Fitting a minibinder to a Lentisphaerota nucleotidyl transferase domain

A surface that mixes oily and charged side chains poses an awkward chemical problem. A binder has to cover the hydrocarbon closely, yet every polar group it pulls out of water along the way needs a new partner. The target here, a polymerase nucleotidyl transferase domain-containing protein from Lentisphaerota, offered such a site, with leucines and aromatic rings alongside acidic and other polar residues.

The target sequence was: MIEYPNVYDSTNSGMLYMIDLLVANKPKIATICKNLQIHRLEVFGSASDGRFDSSHSDIDFIVEFDNSASSLGLLDRYLALATQLERLLGREVDLLTPKSIRNSYFQKKVDESRALIYEDRTGKVSA

The starting design, a helical minibinder of 89 residues, was: MINFDFEDFGVDREDLEDLLRLFELYKAEGPLTEREIKRIANFIVLIINVNNVSKENVKRFLKFVAGYLYNFYDPEKVAEIMRIVSEKL

A model of the two together, with the target as the first chain:
């Protein structure tokens, strides 16, 4: 049984909840990203496809890793980011890259709901 | 049988070794969970993207990855991993 909308009207109810959760945790997300040498982290809403299911909704992140002379291996950063975000947010997370989004049928939904969460502008090497 | 002769898929050797380490990590914990399936699938996609694997080499790489996964996991679990990978490419 799908939950009724309360007083909220639109298919955005899952996205609004997700924005509140992310806003509340944004400083901690930034600390995680900085420690793991993440260049950029964005979110897009699977809830934006018209379903609200707070108990089963994954959070989809678009991540760009800083791959320059990083001392942290890719797998170690991937696992740490995924597990730390999951622990912080209490939900499963998917970590996607910008290139995979361009090749998927999800492209339209992604473009409609992308929101920047973190970007490292300090120490950034232009490439 | 131990085979470290990796074909050149355009994937950095360190990244390929990381991928194989991830497969081994979950093998010892018993049957794959849904979370582990997603993590494996998403990491395969991540590897493809960070290495800018060409469309021609992606197919060869995925055949290699699937073949390797069958050494560790039930065919149903491997099929689910590869289905998720296909959706995200």
């Amino acid at each position: 049984m799908i939950e009724y909308p309360n007083v909220y009207d639109s298919t955005n109810s899952g996205m609004l909840y997700m924005i509140d959760l992310l806003v509340a945790n944004k400083p901690k997300i930034a600390t995680i990203c900085k420690n793991l040498q993440i260049h950029r982290l964005e979110v897009f809403g699977s809830a934006s496809d018209g379903r609200f299911d707070s108990s089963h909704s994954d959070i989809d992140f678009i991540v760009e890793f800083d791959n320059s002379a990083s001392s942290l291996g890719l797998l170690d950063r991937y696992l740490a980011l995924a597990t730390q975000l999951e622990r912080l947010l209490g939900r499963e997370v998917d970590l996607l890259t910008p290139k995979s989004i361009r090749n998927s049928y999800f492209q339209k939904k992604v473009d409609e709901s992308r929101a920047l969460i973190y970007e490292d502008r300090t120490g950034k090497v232009s490439a | 049988m131990i085979n470290f002769d990796f074909e050149d898929f355009g994937v950095d050797r360190e990244d390929l070794e990381d991928l194989l380490r991830l497969f081994e990590l979950y093998k010892a914990e018993g049957p794959l969970t849904e979370r582990e399936i997603k993590r494996i699938a998403n990491f395969i996609v991540l590897i493809i993207n960070v290495n800018n694997v060409s469309k021609e080499n992606v197919k060869r790489f995925l055949k290699f990855v699937a073949g390797y996964l069958y050494n560790f996991y039930d065919p149903e679990k491997v099929a689910e991993i590869m289905r998720i990978v296909s959706e995200k490419l």

In each round, a script made one mutation in the running best, and the variant was compared with that design. All structures and outcomes here were computed predictions, with no experimental check.

Round 1 tried R39N, which was predicted to be detrimental to binding. In the binder's second helix, R39 had formed a salt bridge with target E86, while its backbone hydrogen bonded to target Y78. Asparagine rested against Y78 but kept neither interaction. Short and uncharged, it was probably a poor substitute for an arginine reaching out to a carboxylate.

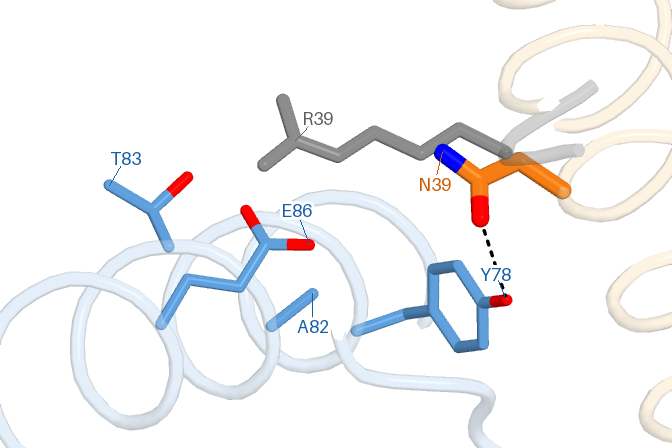
Binder mutation R39N, with the old side chain in gray, the new one in orange, and target Y78, A82, T83 and E86 in blue. Dashes in these pictures mark polar contacts in a single prediction; only those that persist from model to model count as bonds in the text.

In round 2, variant F43L behaved as a compromised binder in the prediction. F43, also in the second helix, had nestled against target L74, L75 and Y78, whereas leucine reached only Y78 and lost the backbone hydrogen bond to it. Binder L19 and I47 picked up contact with target L75, but binder R21 stopped packing there, and binder D18 and R39 lost hydrogen bonds. The smaller side chain apparently unsettled the fit around it.

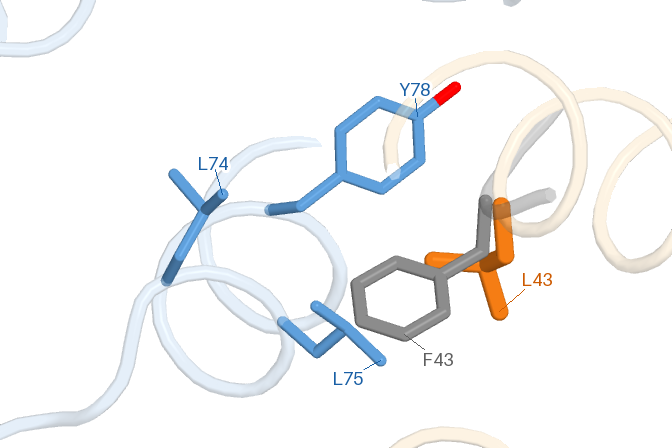
Binder mutation F43L beside target L74, L75 and Y78.

Introduced into the running best in round 3, R39S produced a loss in predicted binding. Serine only grazed target Y78, and both the backbone hydrogen bond to that residue and the salt bridge to target E86 disappeared. A small hydroxyl group offered polarity without arginine's reach or charge.

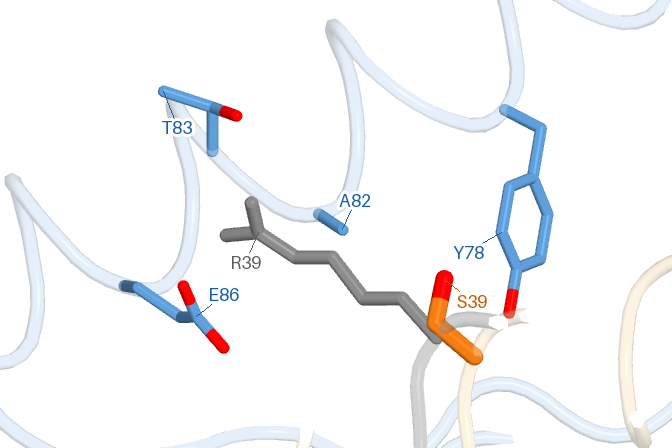
Binder mutation R39S with target Y78, A82, T83 and E86.

With R39A in round 4, computed binding went down sharply. Alanine gave up the same bonds to target E86 and Y78, leaving only a faint touch on the tyrosine. All three replacements suggested that this position needed a long, positive side chain, although the contacts did not explain why alanine fared so much worse than serine.

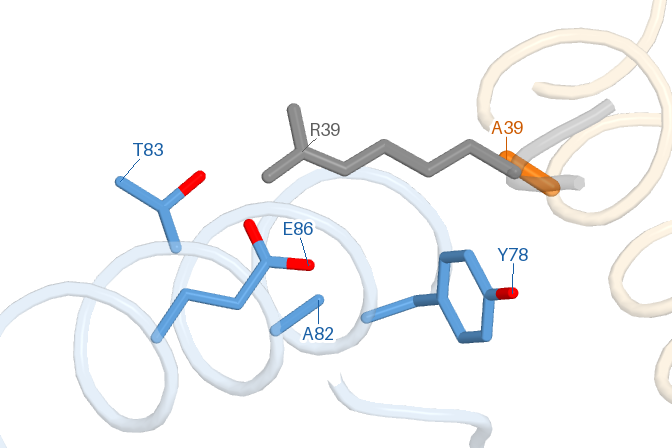
Binder mutation R39A with target Y78, A82, T83 and E86.

Round 5 brought F43W, which was modelled as detrimental to binding. Tryptophan still lay against target L74, L75 and Y78, but the backbone hydrogen bond to Y78 was gone. Since both a smaller and a larger hydrophobic residue had lost that bond, phenylalanine's shape may have been what let the helix sit comfortably.

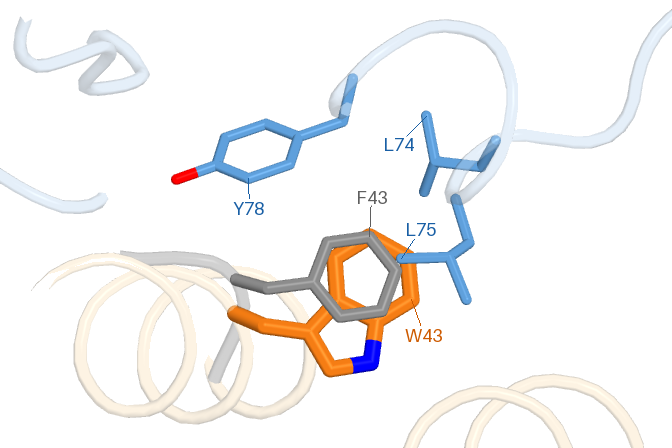
Binder mutation F43W beside target L74, L75 and Y78.

The round 6 variant, D15E, was predicted to bind about as well as the running best. In the binder's first helix, D15 had scarcely reached target L74. The longer glutamate packed against it, while binder N49 lost its packing on target S100. Extending the same negative charge toward a leucine brought no evident benefit, and the mutation was not kept.

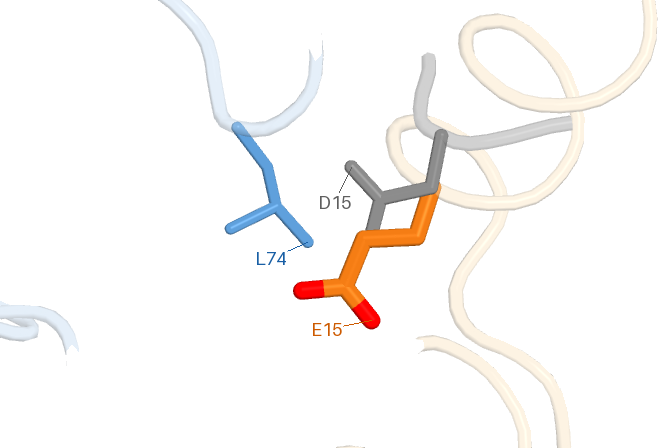
Binder mutation D15E near target L74.

In round 7, N52D produced no net change in computed binding. This binder loop residue traded a hydrogen bond with target K99 for a salt bridge. A charge pair can look like an upgrade, but its attraction may have been offset by the cost of drawing the charges out of water. N52 stayed.

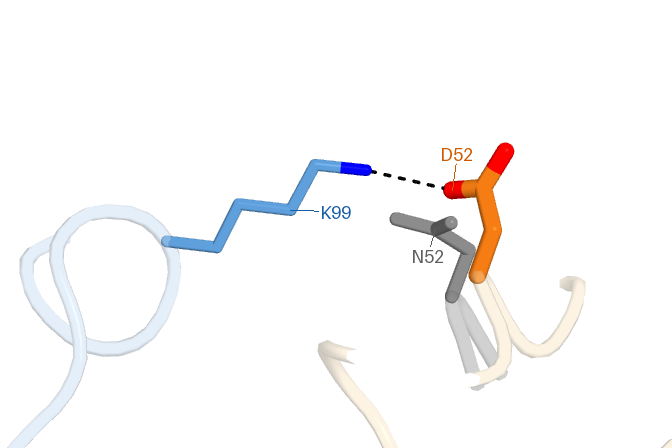
Binder mutation N52D near target K99.

With L25G in round 8, predicted binding stayed put. L25, in the binder's first helix, had only brushed target L79, and glycine made no lasting contact with the target. Binder N49 also slipped off target S100. The leucine seemed to contribute little to the interface, but removing it gained nothing, so it remained.

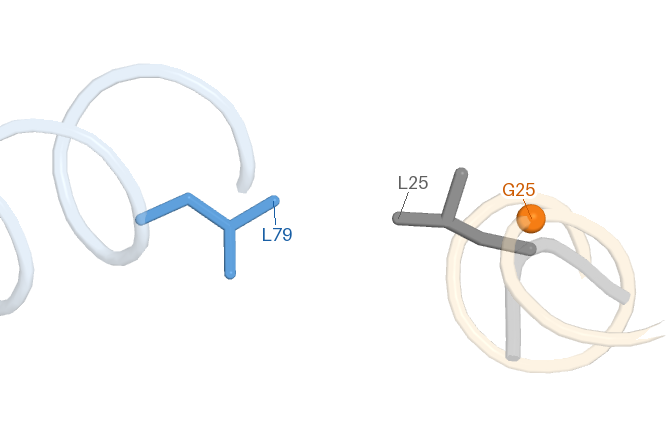
Binder mutation L25G near target L79.

Round 9 tested N49Q, which was neutral for predicted binding. From the binder's second helix, N49 had hydrogen bonded to target T97 and S100 and leaned on both, as well as on target K99. Glutamine, longer by one carbon, kept the interactions with T97 and K99 and let go of S100. That loss appeared tolerable, though the mutation was not adopted.

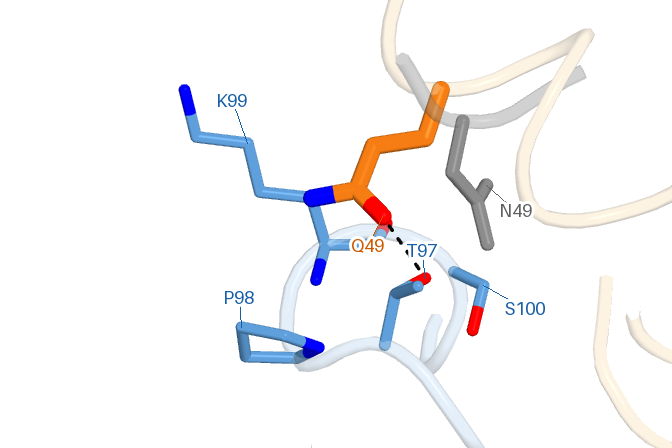
Binder mutation N49Q with target T97, P98, K99 and S100.

In round 10, variant L46F was modelled as equivalent to the running best. L46, in the binder's second helix, had sat among target F65, L74, Y78 and T97, and phenylalanine extended that reach to target V63 and L96. However, binder R39 and N49 lost hydrogen bonds to target Y78 and T97 respectively, and binder F43 lost touch with target L74. The extra packing and the disturbed neighbors plausibly cancelled out, and leucine was retained.

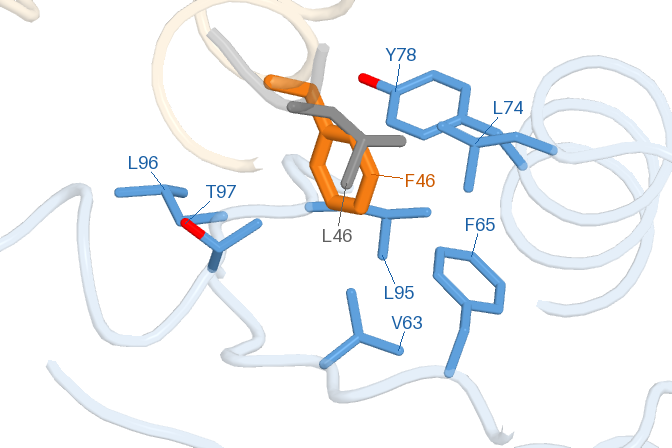
Binder mutation L46F among target V63, F65, L74, Y78, L95, L96 and T97.

Placed in the running best in round 11, D18M produced a loss in modelled binding. D18, in the binder's first helix, had both touched target L75 and hydrogen bonded to its backbone. Methionine spread across target G73, L74 and L75 without that bond, and binder N49 stopped packing against target S100. Broader oily contact seemingly could not make up for depriving the target backbone of a polar partner.

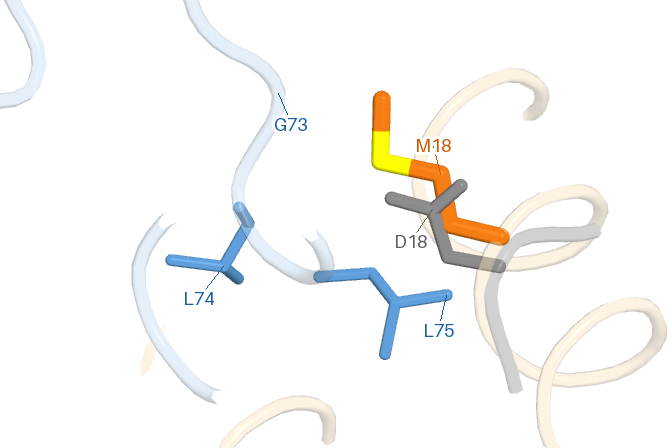
Binder mutation D18M beside target G73, L74 and L75.

With N42K in round 12, predicted binding went down. In the binder's second helix, N42's hydrogen bond to target D94 became a lysine salt bridge, and binder D18 gained a hydrogen bond to the backbone of target L74. Meanwhile, binder K38 lost its salt bridge to target D58, and binder R39 lost its backbone bond to target Y78. Another long, positive side chain may have crowded or repelled those already nearby.

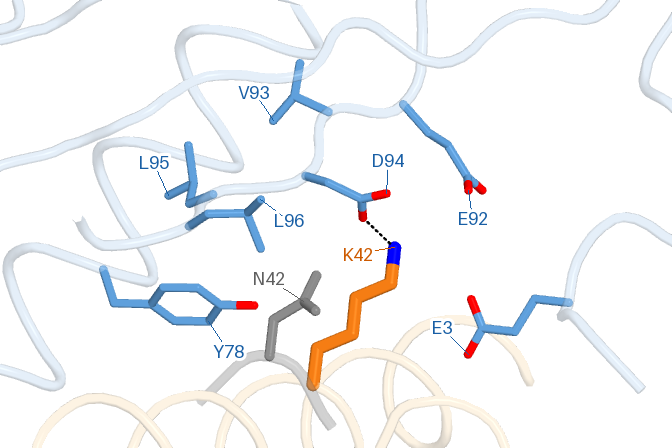
Binder mutation N42K with target residues including Y78, E92, D94 and L96.

Round 13 tried D18Y, which was computed to be detrimental to binding. Like methionine, tyrosine covered target G73, L74 and L75 but gave up the hydrogen bond to the L75 backbone. Binder N49 and N52 also lost their contacts with target K99. The two results suggested that a compact hydrogen bond acceptor suited position 18 better than added bulk.

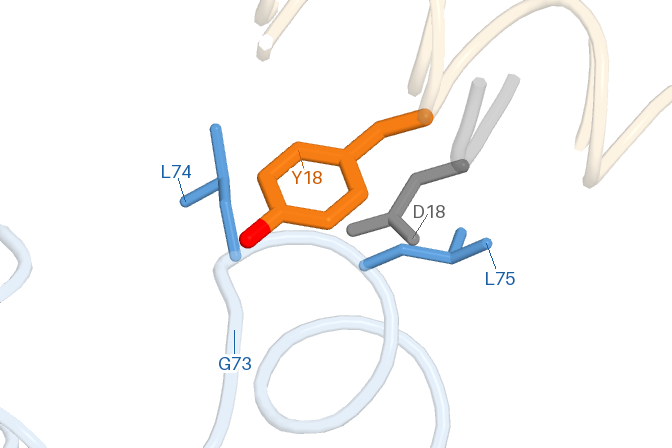
Binder mutation D18Y beside target G73, L74 and L75.

The round 14 variant, L46N, was predicted to be a severely compromised binder. Leucine had fitted against target F65, L74, Y78 and T97, but with asparagine the binder could not be placed reliably, so there were no new contacts to interpret. The two side chains are similar in size, which made the cost of burying a polar amide in a mostly hydrophobic patch the likely cause.

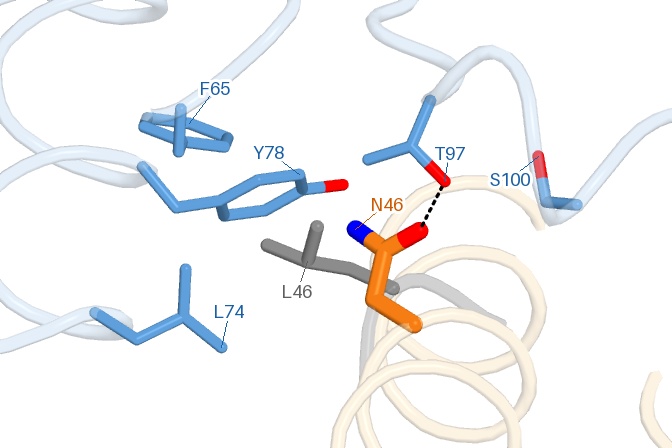
Binder mutation L46N with target F65, L74, Y78, T97 and S100.

In round 15, K38R produced a gain in predicted binding. From the binder's second helix, lysine had formed salt bridges with target D58 and E92. Arginine paired with target D58 and D94 and also lay against D94, while binder N42 gained contact with target L96. Arginine's broad, flat guanidinium group can donate hydrogen bonds in several directions, which probably suited this cluster of acids without adding charge. The K38R variant became the running best.

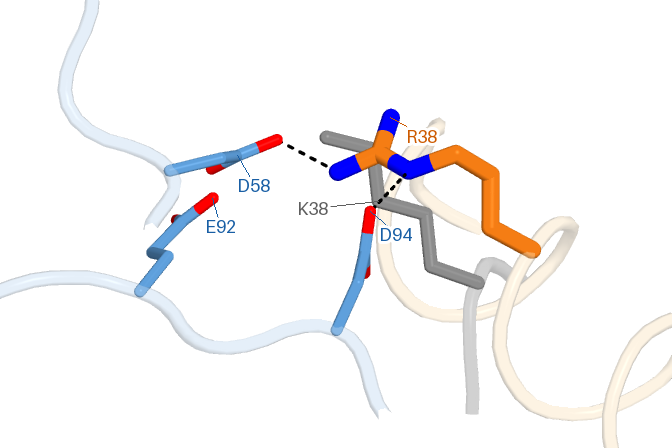
Binder mutation K38R with target D58, E92 and D94.

With D15N in round 16, computed binding went up. Asparagine, like the aspartate before it, only skimmed target L74, so the contacts did not explain the gain. One possibility was that shedding a negative charge helped near a hydrophobic patch on an acidic surface, consistent with glutamate having made no difference here. D15N was carried forward with K38R.

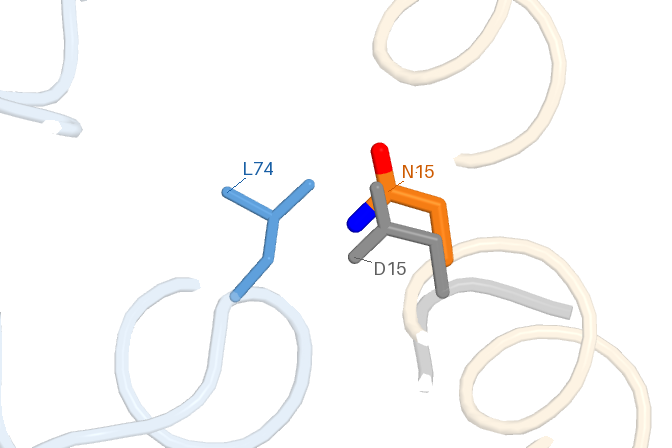
Binder mutation D15N near target L74.

Round 17 returned to L46F, now alongside K38R and D15N, and it was predicted to be detrimental. The ring kept leucine's partners and added target V63, L95 and L96, and binder N42 gained a hydrogen bond to target D94. But binder R39 and N49 again lost their hydrogen bonds to target Y78 and T97, and binder K88, in the fourth helix, came away from target L96. In both backgrounds the ring appeared to gain packing at its neighbors' expense, and this time the trade was unfavorable.

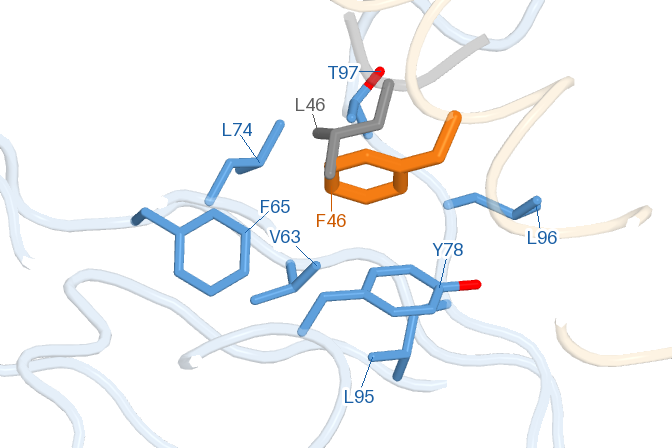
Binder mutation L46F surrounded by target V63, F65, L74, Y78, L95, L96 and T97.

In round 18, variant N49H behaved as an improved binder in the prediction. In the running best, binder N49 had been left with just its hydrogen bond to target T97. Histidine kept that bond and settled against target T97, K99 and S100, while the backbones of binder F43 and K88 gained hydrogen bonds to target Y78 and S100 respectively. Its polar ring may have offered a firmer packing surface than either asparagine or the flexible glutamine. The mutation was kept.

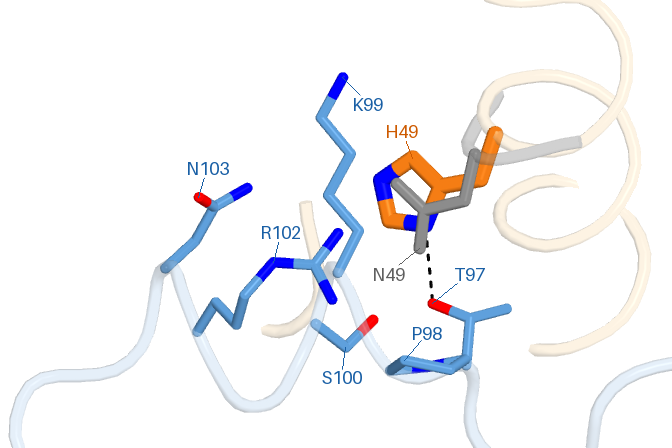
Binder mutation N49H with target T97, P98, K99, S100, R102 and N103.

The best design overall combined D15N, K38R and N49H. It was predicted to bind far better than the starting design, and its interface was modelled with confidence.

Its sequence was: MINFDFEDFGVDRENLEDLLRLFELYKAEGPLTEREIRRIANFIVLIIHVNNVSKENVKRFLKFVAGYLYNFYDPEKVAEIMRIVSEKL

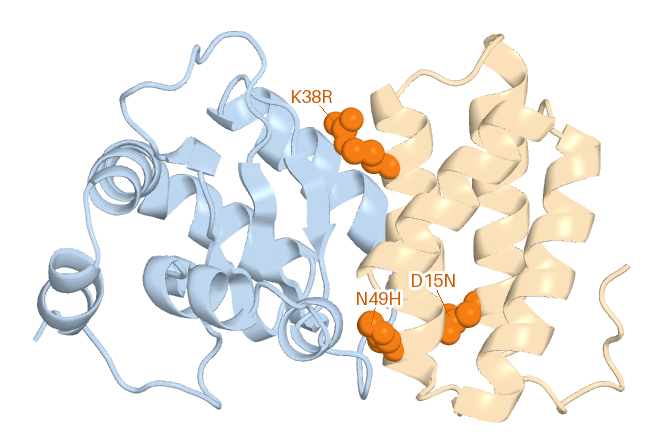
The final complex, with the target in pale blue, the binder in pale orange, and the side chains changed by D15N, K38R and N49H as orange spheres.

Taken together, the predictions favored a binder whose second helix laid well-fitted hydrophobic side chains on the target, with F43 against target L74, L75 and Y78, and L46 against target F65, L74, Y78 and T97. Beside these, they favored arginines facing the acids. In the final design, binder R39 paired with target E86, as did binder R35, and binder R38 reached target D58, E92 and D94. Around this core, the preferred binder residues were an aspartate at 18 to hydrogen bond with the backbone of target L75, a neutral asparagine at 15, and a histidine at 49 to combine packing with a hydrogen bond to target T97. Binder positions 25 and 52 were indifferent to the mutations tried.

On the binder, the predictions argued against a short, neutral residue at 39, a polar one at 46, a smaller or larger substitute for phenylalanine at 43, and a lysine at 42. They also gave no reward for extra bulk at 18 or 46, where wider contact with the target came at the cost of existing hydrogen bonds.